The target is the PTS system lactose/cellobiose-specific IIA subunit from Coriobacteriaceae.

Target sequence: MEMMTMSSDVQMDETQIACFSIISYVGEAKSCYMEALRAARKGEFDQARTLVEQGSAHFAEGHQAHGTLITREAATGDVPTSLLLMHAEAQLMDAESCKTYTVEFIELHEELTALRKGMAAA

Starting minibinder sequence: MITAEDVRRMATRIVRRHAEKSLKMYEELMKKHGVKDIPEVMEEFRKEAEKNIKEMQKILKELFPDDFLN

A model of the two together, with the target as the first chain:
Amino acid sequence: MEMMTMSSDVQMDETQIACFSIISYVGEAKSCYMEALRAARKGEFDQARTLVEQGSAHFAEGHQAHGTLITREAATGDVPTSLLLMHAEAQLMDAESCKTYTVEFIELHEELTALRKGMAAA
Amino acid sequence: MITAEDVRRMATRIVRRHAEKSLKMYEELMKKHGVKDIPEVMEEFRKEAEKNIKEMQKILKELFPDDFLN
């Protein structure tokens, strides 16, 4: 029995917990943003805006989980670099960008839909 | 005359611009944290960005189908 190996394998440290939290929350945020675009496609623009707000709430939770890493680095100077951490931070930044252009595409679709209806009515 | 394909092309350029901005921020973040092997990690980030752009292009085709402005 390798006691050091068993102890390491069973125990998640706070960095791993924060990374998984970031990935989970921003994954939920991006899912909400994609559903918002699908609602806009159907002309359901109030629902699209509601879904953006729900996604923003999920993003805020991911951002807070990221804040725990920043606080620990400031306190200890020792937050291990790993592929998991880099992936989690990339996902956080991707979700922020996704929100920005999702809102722009919903507004564009809404304006073009209204223009098309005005042309058809004439 | 603007077509649905023109709208999708413009929207794709917006998505790519945000992806490039994010990639610059990732690189700066890695330099701040003293990460080694930055080119290898950036290559993985670029692959993920391209995957996300392709997924968004599918959604843009649904949002602005070819006959949307006809």

Every structure and binding effect described here is a computed prediction, and nothing has been measured.

## Round 1: F64→L

Swapping the binder's F64→L makes predicted binding weaker, so the starting design remains the baseline. F64 sits in the loop after helix 2 and rests against the target's L108, H109 and L112. The variant cannot be placed reliably, but a reasonable inference is that leucine offers this largely nonpolar patch less surface than an aromatic ring does.

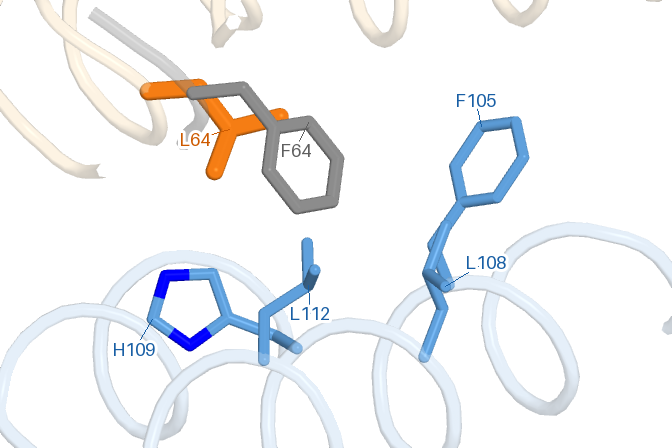
F64→L, with the old side chain in gray, the new one in orange, and target residues F105, L108, H109 and L112 in blue. Only one of the repeated predictions is pictured each time, with dashes for its possible hydrogen bonds; the text follows the consensus of the predictions, so the two can differ.

## Round 2: M56→F

With M56→F in helix 2, the design scores below the baseline. The methionine nestles against M34, L37 and Y101 of the target, while the phenylalanine version has no dependable pose. A rigid ring may fit poorly where a flexible chain can bend around its neighbors.

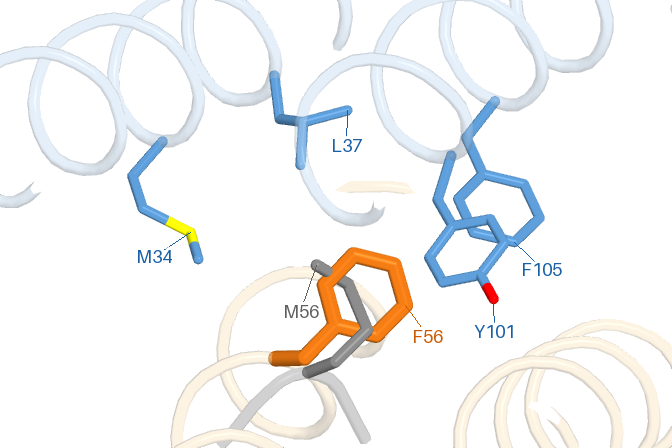
M56→F beside target residues M34, L37, Y101 and F105.

## Round 3: A11→F

The helix 1 swap A11→F leaves the design less likely to bind, by the model. Alanine's methyl group lies against the target's F105. The variant's placement is uncertain, so crowding by the much larger ring is a plausible but unconfirmed explanation.

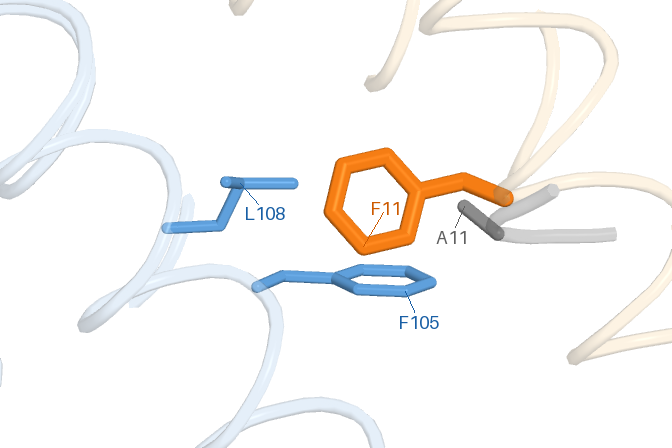
A11→F near the target's F105 and L108.

## Round 4: F68→Q

Predicted binding is weaker after F68→Q, near the binder's C-terminus. In the baseline, this loop residue covers the target's H109 and L112, and a backbone hydrogen bond links it to target R116. No convincing pose emerges with glutamine, whose polar amide is probably a poor partner for L112.

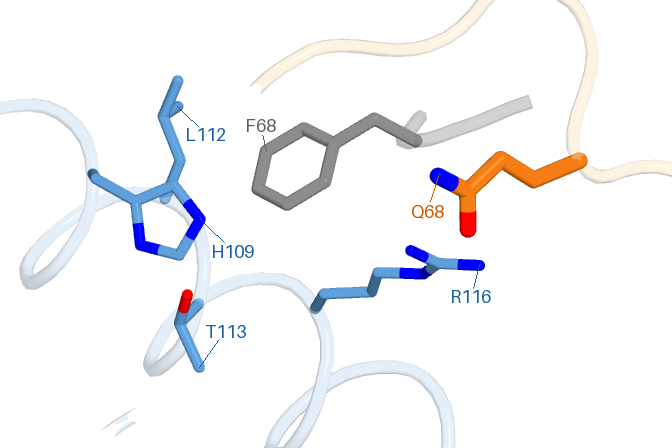
F68→Q, with the variant laid onto the earlier design's pose, beside target H109, L112, T113 and R116.

## Round 5: F45→L

F45→L, in helix 2, scores about level with the baseline and is not kept. Phenylalanine only grazes the target's H87, whereas leucine settles against target A90. Elsewhere, binder L29 loses contact with target E89, so the gain and loss may offset each other.

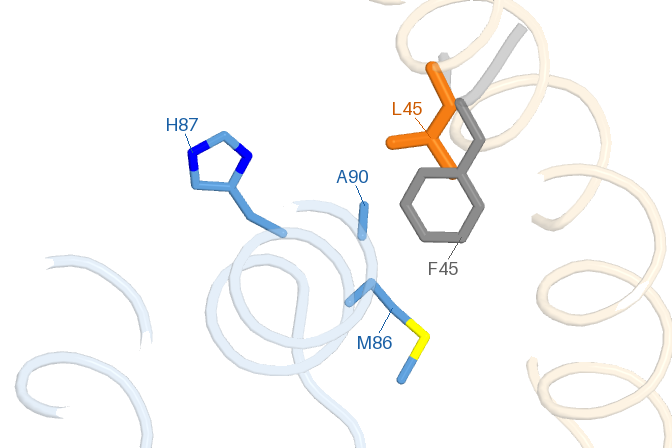
F45→L with target residues M86, H87 and A90.

## Round 6: L63→K

With L63→K, predicted binding is far weaker. At the end of helix 2, L63 tucks against the target's A40, R41, F105 and H109, with a backbone hydrogen bond to H109. The model finds no reliable arrangement for the variant. Lysine would trade a branched, nonpolar side chain for a positive charge near R41, which could cost packing and add repulsion.

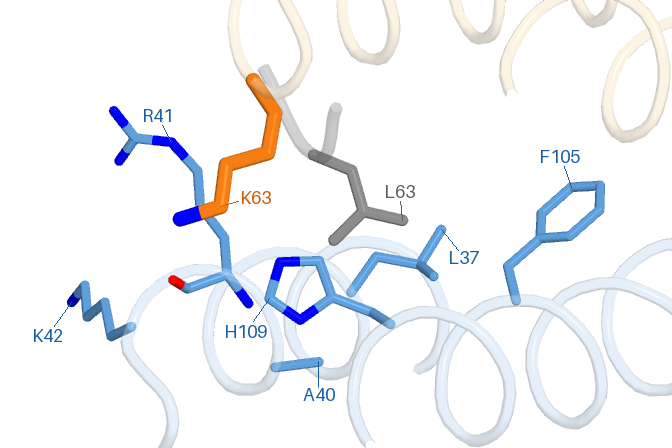
L63→K, with the variant laid onto the earlier design's pose, among target L37, A40, R41, K42, F105 and H109.

## Round 7: I59→R

The helix 2 swap I59→R leaves predicted binding essentially unchanged, and the baseline stands. Isoleucine touches the target's M34 and L37. Arginine retains M34 but brings its charge close to the similarly positive target R38, and binder L29 parts from target E89. These changes look unfavorable, so the contacts do not explain the tie.

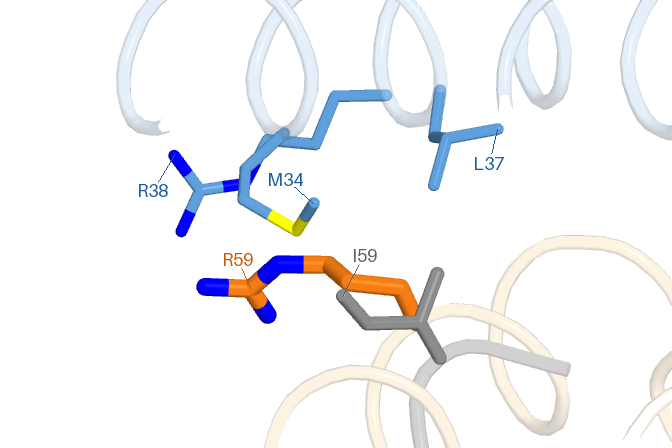
I59→R next to the target's M34, L37 and R38.

## Round 8: F68→L

After F68→L, the design is about as likely to bind as before, by the model, and F68 stays. Leucine gives up the target's H109 but preserves the contact with L112 and the backbone hydrogen bond to R116. Set beside the glutamine result, this suggests that nonpolar character matters more here than a ring.

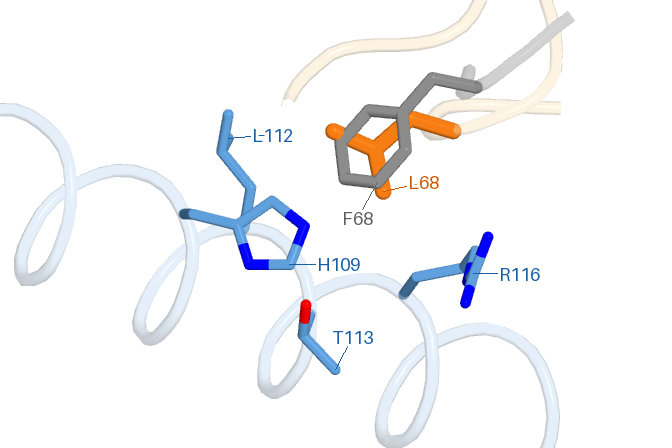
F68→L alongside target H109, L112, T113 and R116.

## Round 9: D67→T

The loop swap D67→T scores much like the baseline and is set aside. Aspartate only brushes the target's R116, and threonine makes no lasting contact with the target. There seems to be little interaction here to lose.

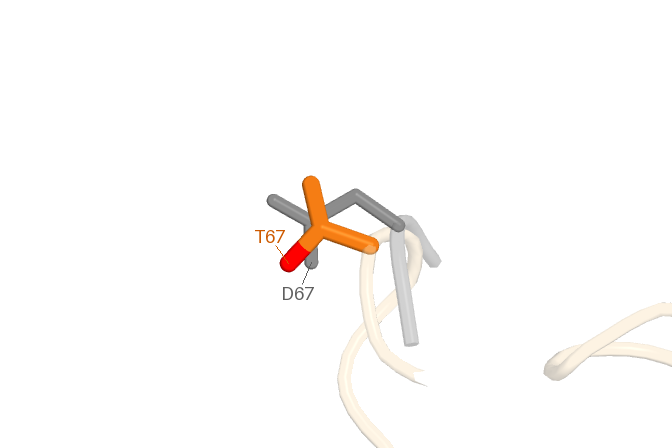
D67→T, with no target residue close enough to be drawn.

## Round 10: F45→I

Predicted binding holds about steady with F45→I, which is not adopted. Isoleucine replaces a glancing touch on the target's H87 with packing against M93. Meanwhile, binder residues H18, M25 and Y26 lose their respective contacts with target S97, M93 and A90. As with leucine, the swap appears to redistribute contacts without a net benefit.

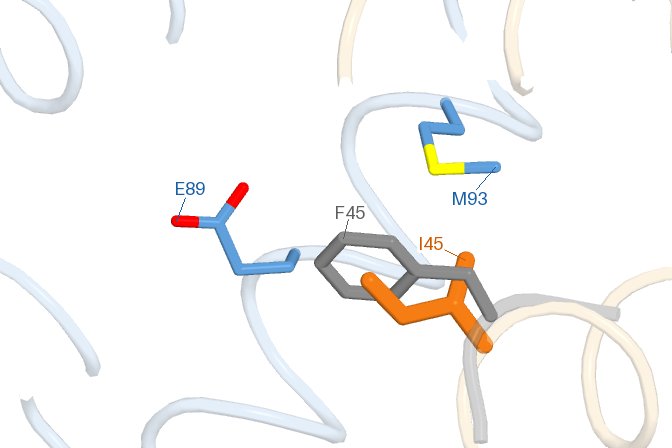
F45→I, with the old binder laid onto the new pose, near target E89 and M93.

## Round 11: L63→N

L63→N scores below the baseline. Leucine's snug seat among the target's A40, R41, F105 and H109 gives way to a pose too uncertain to interpret. Asparagine is roughly similar in shape but polar and uncharged, suggesting that losing nonpolar surface hurts here even without lysine's charge.

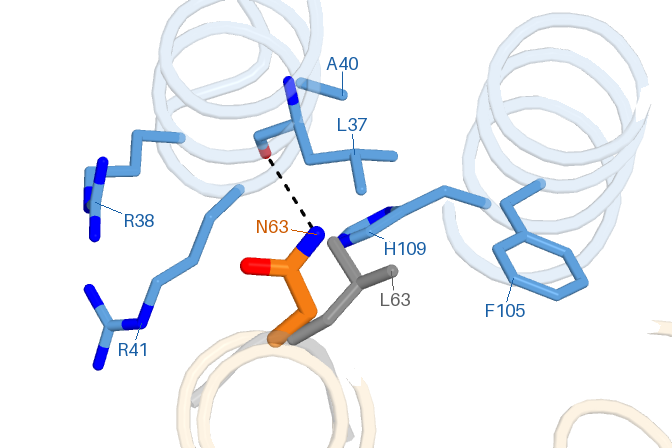
L63→N among target residues L37, R38, A40, R41, F105 and H109.

## Round 12: D67→E

D67→E makes no appreciable difference to predicted binding, so the starting design is still the baseline. Aspartate skims the target's R116, and glutamate finds no stable partner despite its longer reach. Binder Y26 shifts from target A90 to E89, while binder M25 and L29 lose target M93 and E89, respectively. With threonine also neutral, position 67 looks peripheral.

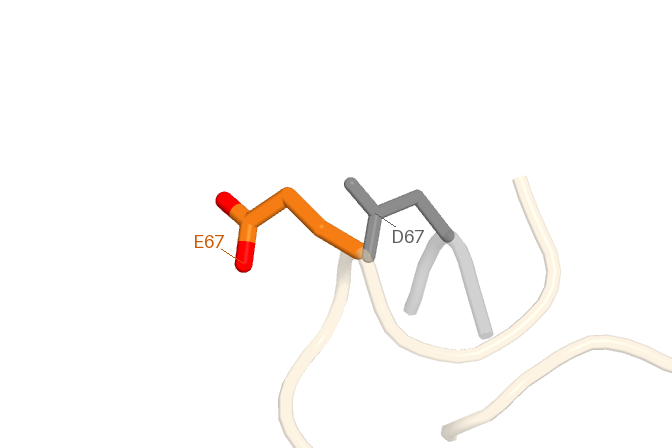
D67→E, with no target residue near enough to appear.

## Round 13: S22→Y

With S22→Y in helix 1, predicted binding is stronger, and this variant becomes the baseline. Serine hardly reaches the target's M93, D94 and S97, whereas tyrosine lies against all of them. The larger side chain probably fills a gap between the helices, enough to outweigh the contacts lost between binder L29 and target E89 and between binder M30 and target M86.

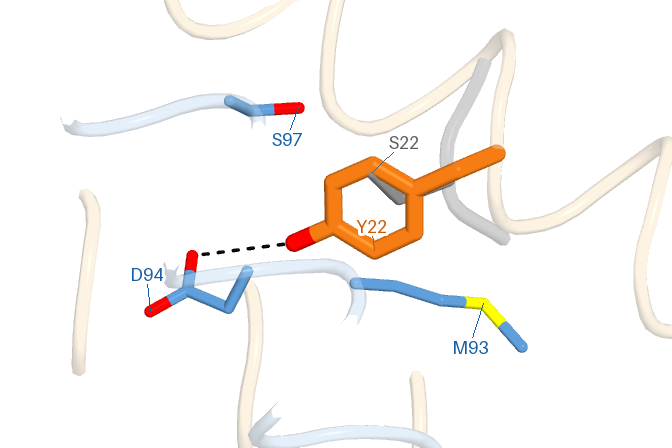
S22→Y facing the target's M93, D94 and S97.

## Round 14: L63→A

Adding L63→A to the Y22 baseline makes the design far less likely to bind, by the model, so leucine stays. In this baseline, L63 meets the target's A40, R41 and H109 and has its backbone hydrogen bond to H109. The alanine variant yields no trustworthy pose. Alanine is nonpolar too, so the position apparently needs bulk as well.

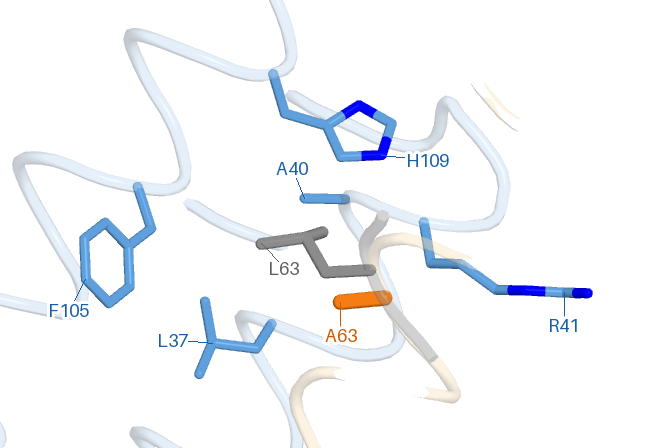
L63→A with target residues L37, A40, R41, F105 and H109.

## Round 15: F64→W

F64→W scores far above the baseline and is carried forward with Y22. Tryptophan keeps phenylalanine's contacts with the target's L108, H109 and L112, extends to F105, and forms a hydrogen bond with H109. Binder M30 regains target M86, although binder L63 loses both target A40 and its backbone bond to H109.

Tryptophan's indole offers a broad, flat face and an NH group that can donate a hydrogen bond. Together with the leucine result, this suggests that the patch rewards a large aromatic surface.

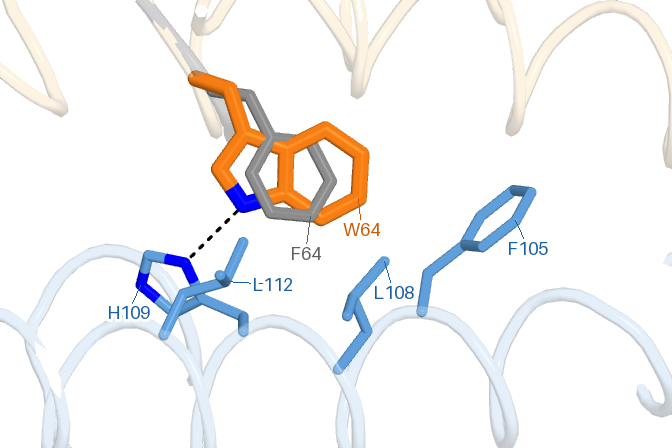
F64→W beside the target's F105, L108, H109 and L112.

## Round 16: H33→R

The helix 1 swap H33→R makes the design more likely to bind, by the model, and joins Y22 and W64 in the baseline. Histidine has no consistent target contact, while arginine forms a salt bridge with the target's E89. Its length and dependable positive charge probably account for the gain, even as binder E48 loses its hydrogen bond to target Q91.

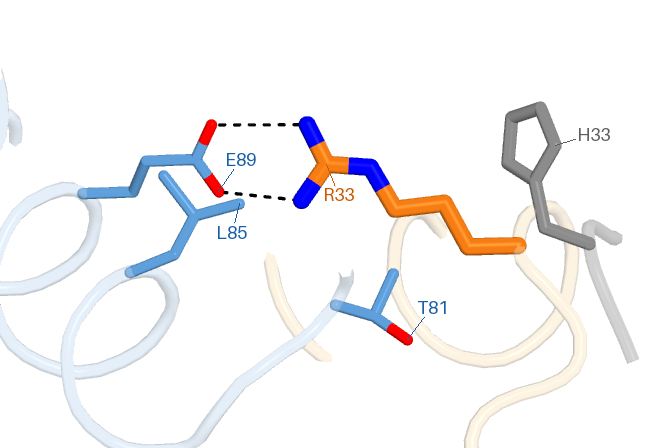
H33→R near target residues T81, L85 and E89.

## The resulting design

The best design overall combines S22→Y, F64→W and H33→R. It scores far above the start, and its interface is modelled with confidence.

Final sequence: MITAEDVRRMATRIVRRHAEKYLKMYEELMKKRGVKDIPEVMEEFRKEAEKNIKEMQKILKELWPDDFLN

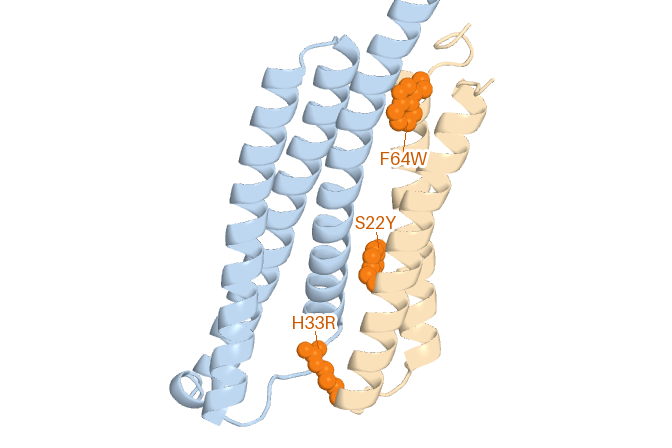
The whole final complex, with the target in pale blue, the binder in pale orange, and side chains that differ from the start as orange spheres.

## What this target wants

The predictions favor substantial nonpolar side chains where the binder's second helix runs into its tail. Position 64 does best with tryptophan, spread across the target's F105, L108, H109 and L112. Position 63 prefers leucine against target R41 and H109, and position 68 accepts either phenylalanine or leucine on target L112. Binder M56 and A11 support this region, the first against target M34, L37 and Y101 and the second against F105.

Farther along helix 1, the model favors side chains long enough to reach a partner. In the final design, tyrosine at 22 lies on the target's M93 and hydrogen-bonds to D94, while arginine at 33 pairs with target E89.

The predictions argue against lysine, asparagine or alanine at binder position 63, a smaller side chain at 64, a polar one at 68, and phenylalanine at 11 or 56. Positions 45, 59 and 67 tolerate the swaps tried, but none of those makes predicted binding stronger.